Designing a minibinder for acyl carrier protein

This site on acyl carrier protein from Enterobacteriaceae mixes aliphatic side chains with tyrosines, hydroxyl groups and carboxylates. A binder must cover nonpolar surface while compensating any polar groups it removes from water.

Target sequence: MRKIEQNVVGTVNNIIAQALCCDIEQVTKDKDMYYDLLADSLAMIDIFVALEQTYSIAYTEEDITKIERVEDIYHFVNVHI

Starting minibinder, 93 residues: GDDDDDEDEEERRRRRYRYLALAVIIDVNQADRFLRRNPDDDDAVPELLERVERVVERWIRRLRGDPLVELAIAFLIRRVERIIEEFLERRRQ

All structures and binding effects here are computed predictions, not laboratory measurements. Each candidate makes substitutions in the reference, the best binder so far, initially the starting design.

1. What does Leu22→Ala + Gln30→Ile do? In the binder's first helix, Leu22 rests against target Ile45, Glu61 and Ile64, and Gln30 against target Tyr34. Result: Predicted binding is about the same, and the reference stays. Ala22 keeps only the Glu61 contact, while Ile30 still meets Tyr34. Leucine's bulk may be dispensable, unless the substitutions offset each other.

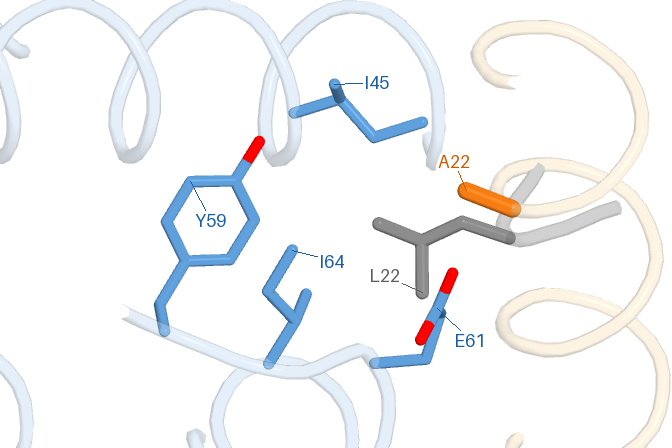
Leu22→Ala, with the old side chain gray, the new one orange, and target Ile45, Tyr59, Glu61 and Ile64 blue. Here and below, any dashes link polar atoms that lie close in one sampled model; the discussion ignores those that don't recur across predictions.

2. How does Ile26→Met + Arg62→Ile fare? First-helix Ile26 nestles among target Tyr34, Ser41, Ile45 and Ile64; second-helix Arg62 contacts target Leu42 and forms a salt bridge with Asp46. Result: Predicted binding is much weaker. No reliable bound arrangement emerges, so altered packing and the lost charge are only possible causes.

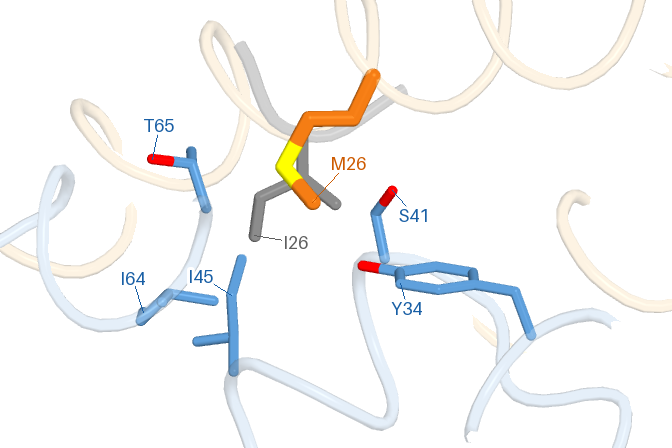
Ile26→Met among target Tyr34, Ser41, Ile45 and Ile64.

3. What follows from Leu22→Glu + Arg62→Asp? These replace the leucine beside target Ile45, Glu61 and Ile64 and the arginine paired with target Asp46. Result: The candidate is predicted to bind worse, and its placement is uncertain. Both new carboxylates may be repelled by the target's acids.

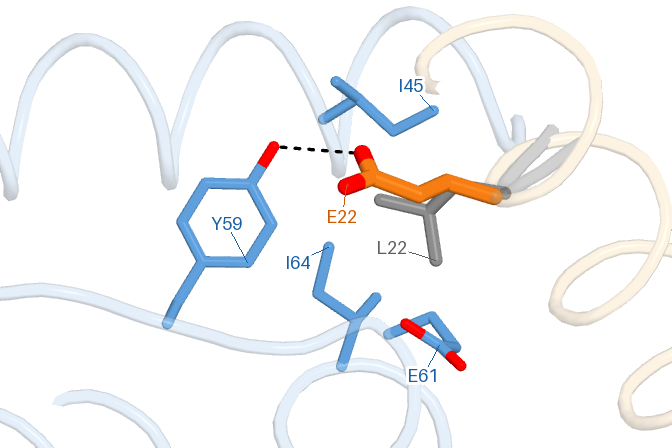
Leu22→Glu beside target Ile45, Glu61 and Ile64.

4. What about Ile25→Val + Asp27→Ile? On the first helix, Ile25 grazes target Glu61 and Thr65, and Asp27 hydrogen-bonds to target Ser41. Result: The pair is predicted to weaken binding greatly. The new contacts are unresolved, but isoleucine's side chain cannot hydrogen-bond to serine, which may contribute.

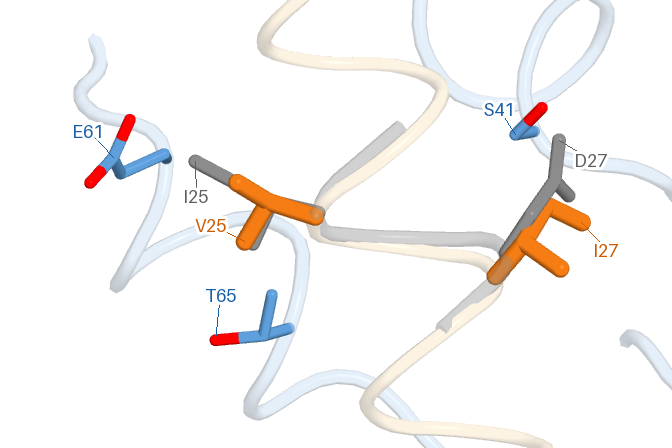
Ile25→Val + Asp27→Ile with target Ser41, Glu61 and Thr65.

5. How does Asn29→Gly + Arg51→Tyr compare? First-helix Asn29 brushes target Thr65, while second-helix Arg51 has no consistent partner. Result: Predicted binding is weaker. Gly29 makes no lasting contact, and Tyr51 only skims target Tyr34. Glycine's flexibility may destabilize the helix.

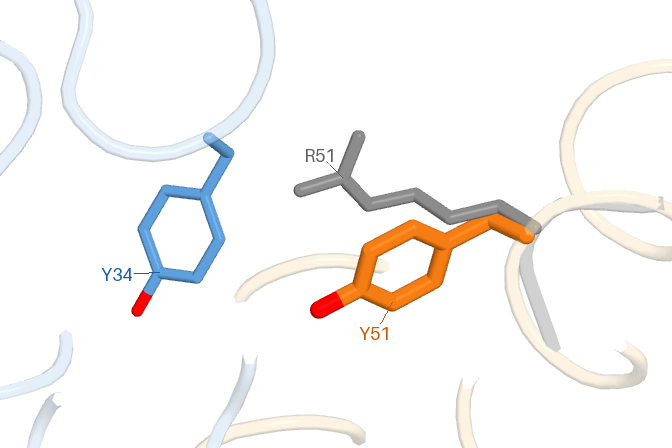
Arg51→Tyr near target Tyr34, with the old binder superimposed on the new pose.

6. What happens with Arg33→His + Arg37→Asn? Further along the first helix, Arg33 forms a salt bridge with target Glu68, and Arg37 lies against target Tyr35. Result: This candidate is predicted to bind worse, with no dependable docking. Shorter, largely neutral side chains probably complement this acidic surface less well.

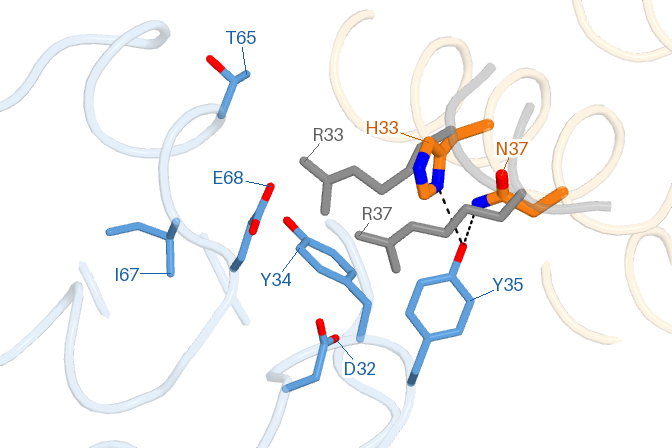
Arg33→His + Arg37→Asn near target Asp32, Tyr35 and Glu68.

7. What does Ile26→Lys + Arg33→Lys do? Ile26 contacts the target patch around Ile45 and Ile64, and Arg33 pairs with target Glu68. Result: Predicted binding is far weaker, and the complex is poorly defined. Position 33 stays positive, so suspicion falls on burying a charge at 26, though neither substitution is isolated.

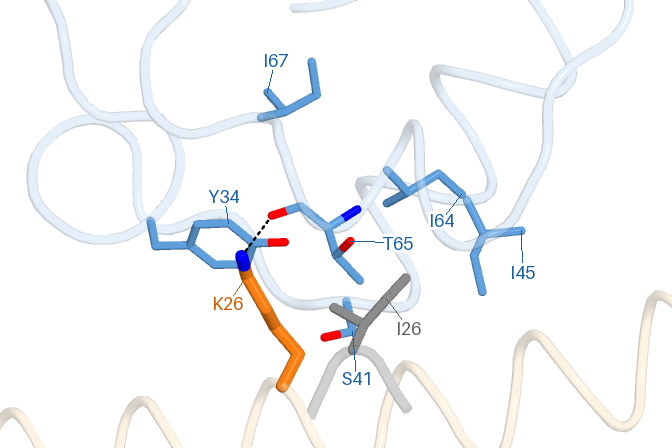
Ile26→Lys among target Tyr34, Ser41, Ile45 and Ile64.

8. How does Ile26→Arg + Asn29→Gln fare? The isoleucine meets target Ile45 and Ile64, and the asparagine lightly touches target Thr65. Result: The design is predicted to bind much worse and cannot be placed reliably. Arginine's long, charged side chain plausibly mismatches the nonpolar patch.

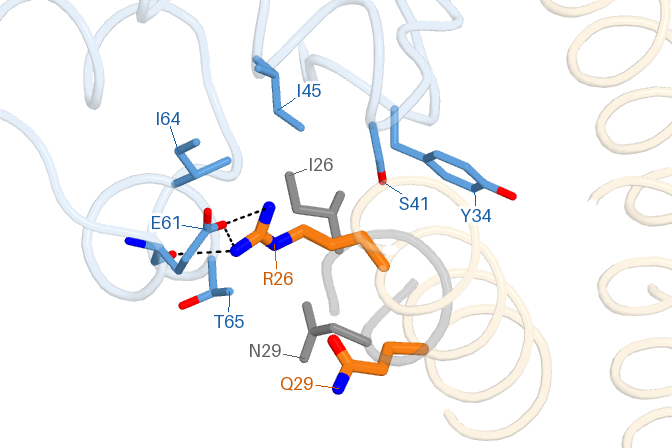
Ile26→Arg + Asn29→Gln near target Ile45, Ile64 and Thr65.

9. What about Arg37→Lys + Arg58→Tyr? Arg37 leans on target Tyr35, and second-helix Arg58 forms a salt bridge with target Asp40. Result: These substitutions are predicted to weaken binding. The geometry is uncertain, but neutral tyrosine cannot keep the ion pair, a possible cause.

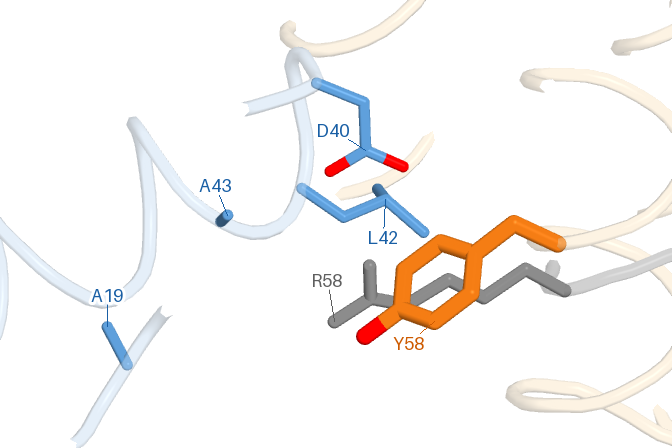
Arg58→Tyr near target Asp40, Leu42 and Ala43.

10. What follows from Phe34→Tyr + Arg51→His? The binder's first-helix Phe34 just reaches target Tyr35, while Arg51 lacks a stable contact. Result: Predicted binding is essentially unchanged, so neither is kept. Binder Tyr34 settles against target Tyr35, and His51 grazes target Tyr34, Tyr35 and Ala39. The added contact brings no evident benefit.

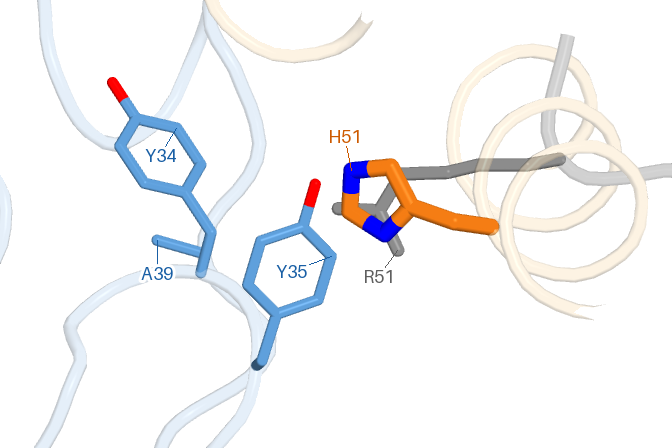
Arg51→His near target Tyr34, Tyr35 and Ala39.

11. How does Ile26→Thr + Arg33→Tyr compare? Ile26 covers target Ile45 and Ile64, and Arg33 bridges to target Glu68. Result: Predicted binding is much weaker, with no trustworthy pose. Threonine is branched like isoleucine but smaller and polar, and tyrosine is uncharged, so both packing and charge pairing may suffer.

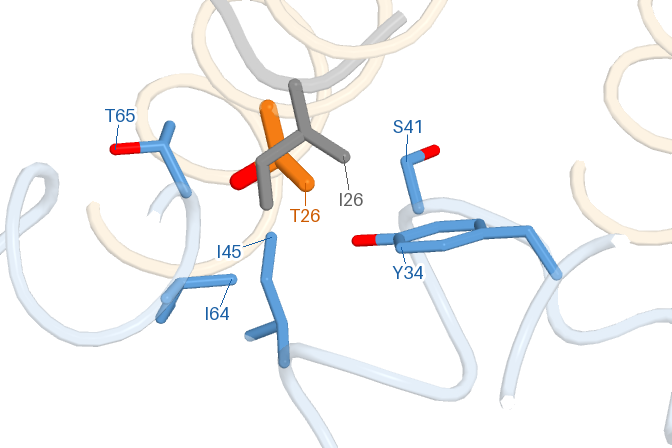
Ile26→Thr among target Tyr34, Ser41, Ile45 and Ile64.

12. What happens with Ala23→His + Phe34→Ile? First-helix Ala23 marginally contacts target Ser41, Leu42 and Ile45, as Phe34 does target Tyr35. Result: The candidate is predicted to bind about as well, and the reference stands. His23 presses on all three neighbours and hydrogen-bonds to Ser41, while Ile34 rests on Tyr35. Binder Asp27 and Arg51 gain hydrogen bonds to the target backbone. These contacts do not explain the lack of improvement.

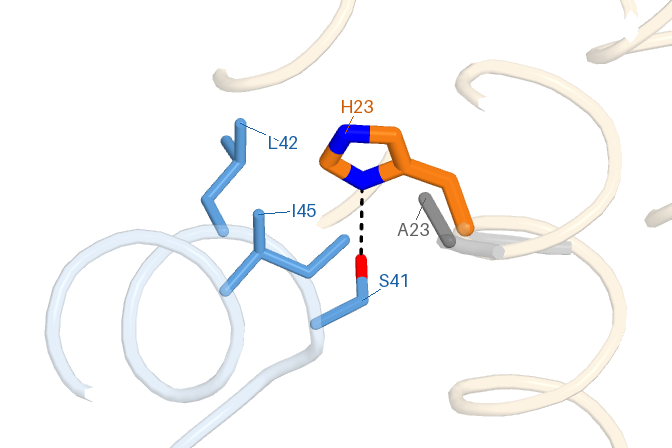
Ala23→His beside target Ser41, Leu42 and Ile45.

13. What does Ile26→Ala + Arg37→Lys do? Ile26 sits among target Tyr34, Ser41, Ile45 and Ile64, and Arg37 meets target Tyr35. Result: It is predicted to weaken binding greatly, leaving the contacts uncertain. Candidate 9 shares Lys37 and loses less, suggesting that alanine leaves an important space unfilled.

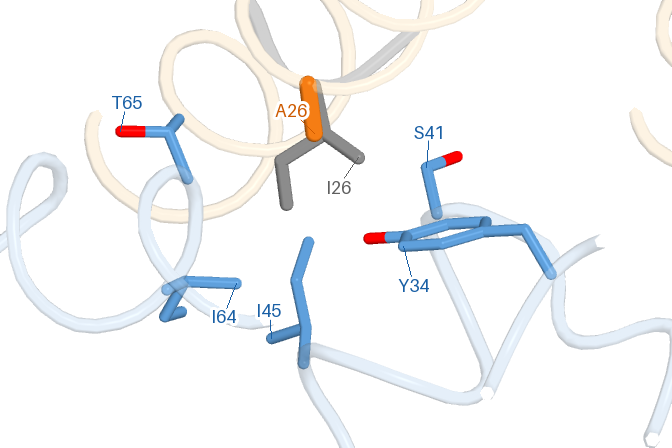
Ile26→Ala near target Tyr34, Ile45 and Ile64, with the variant superimposed on the earlier design's pose.

14. How does Asn29→His + Glu70→Pro fare? Asn29 brushes target Thr65, and third-helix Glu70 has no consistent target partner. Result: Predicted binding is stronger, and this becomes the reference. His29 lies against Thr65 and hydrogen-bonds to its backbone, while binder Arg33 gains a salt bridge with target Asp32. Pro70 makes no lasting contact. The new bonds may explain the gain, though removing a negative charge could also help.

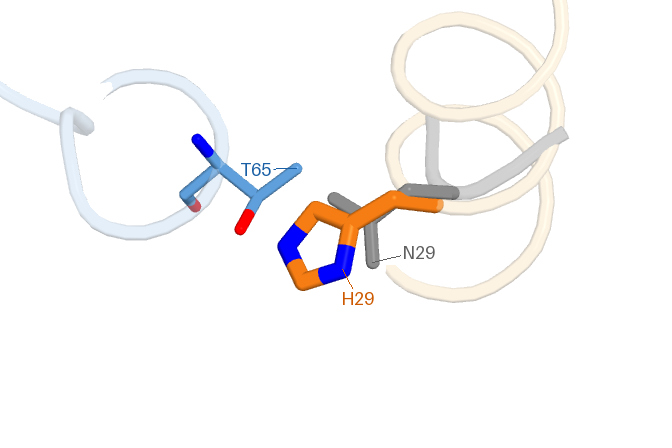
Asn29→His beside target Thr65.

15. What about Asp27→Thr + Ile83→Val? Asp27 hydrogen-bonds to target Ser41, and third-helix Ile83 makes no regular target contact. Result: The candidate is predicted to bind much better and becomes the reference. Thr27 keeps the Ser41 bond, and Val83 remains unengaged. Binder Gln30 now meets target Asp40 and hydrogen-bonds to the backbone of Ala39 and Ser41, while binder Arg58 loses its packing against Asp40. A neutral hydroxyl may be easier to bury beside target Asp40 than a carboxylate, although Val83 could contribute.

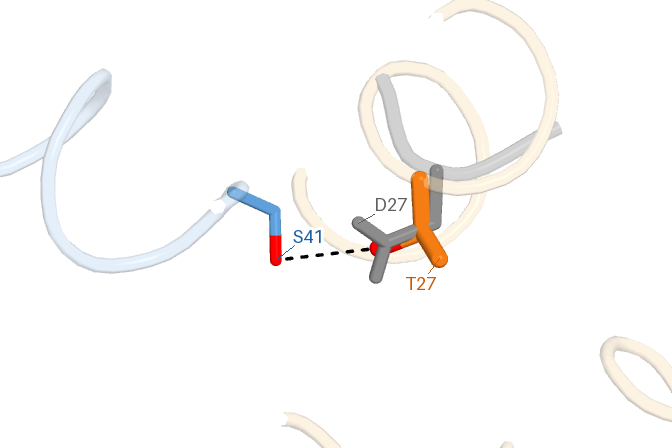
Asp27→Thr beside target Ser41.

16. What follows from Tyr19→Arg + Phe34→Glu? First-helix Tyr19 covers target Leu42 and Ile45, and Phe34 now rests against target Tyr34 and Tyr35. Result: Predicted binding is far weaker. Arg19 contacts target Ile45 and Val49; Glu34 hydrogen-bonds to target Tyr34 and, through its backbone, to Tyr35. Binder Arg33 and Arg37 lose salt bridges to target Glu68 and Asp32 respectively, and binder Arg51 loses its bond to the target Tyr34 backbone. The new contacts apparently cannot replace these links and the aromatic packing.

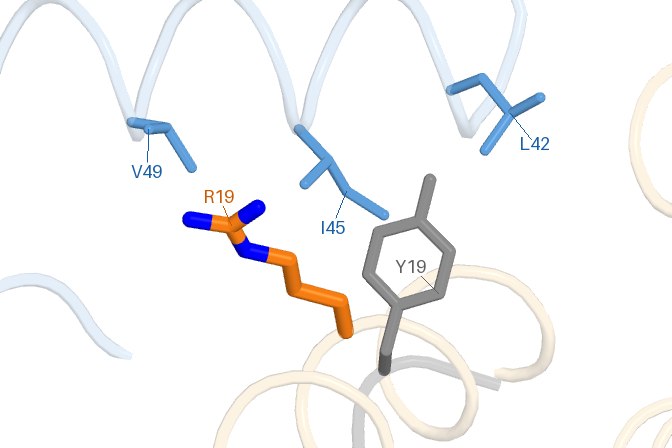
Tyr19→Arg near target Leu42, Ile45 and Val49.

17. How does Leu22→Gln + Phe34→Met compare? Leu22 contacts target Ile45, Glu61 and Ile64, and Phe34 spans target Tyr34 and Tyr35. Result: The pair is predicted to weaken binding. Gln22 only skims target Ile45, Tyr59 and Glu61, Met34 retains just target Tyr34, and binder Trp59 loses a hydrogen bond to target Ser41. Reduced nonpolar coverage at either position may be responsible.

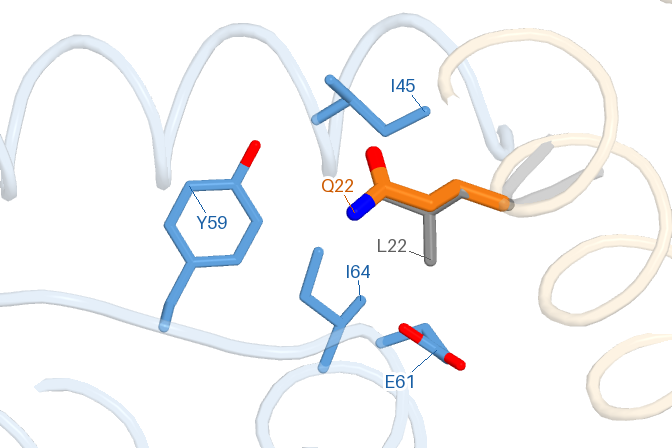
Leu22→Gln near target Ile45, Tyr59, Glu61 and Ile64.

The best design overall is candidate 15, carrying Asp27→Thr + Asn29→His + Glu70→Pro + Ile83→Val. Its interface is modelled with confidence, and its predicted binding is much stronger than the starting design's.

Final sequence: GDDDDDEDEEERRRRRYRYLALAVIITVHQADRFLRRNPDDDDAVPELLERVERVVERWIRRLRGDPLVPLAIAFLIRRVERVIEEFLERRRQ

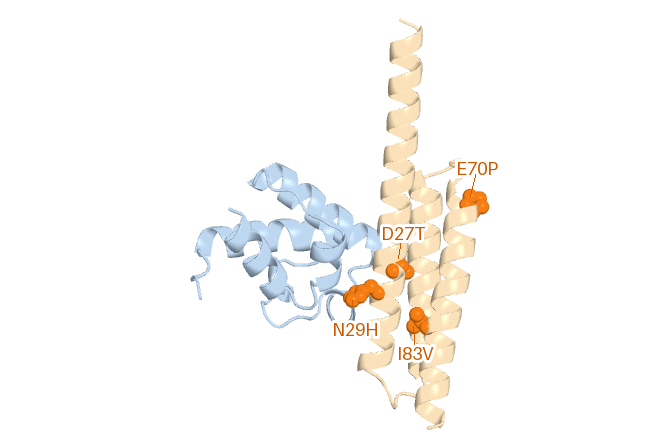
The final complex, with the target pale blue, the binder pale orange and side chains that differ from the start as orange spheres.

What does this target want from a binder? The predictions favor nonpolar side chains, here Tyr19, Leu22 and Ile26, over target Leu42, Ile45 and Ile64. Isoleucine at 26 appears especially important: every candidate replacing it is predicted to bind much worse, though each carries a second substitution. Binder position 34 accepts an aromatic ring or isoleucine beside the target's tyrosines.

Around that core, the predictions favor uncharged hydrogen-bonding partners: Thr27 for target Ser41, and His29 and Gln30 for the target backbone. They also favor keeping binder arginines 33, 37, 58 and 62 opposite the target's Asp32, Asp40, Asp46 and Glu68. With the caution that all substitutions come in pairs, they argue against removing those arginines, putting polar or charged groups in place of the nonpolar contacts, or giving up a hydrogen-bonding side chain at binder position 27.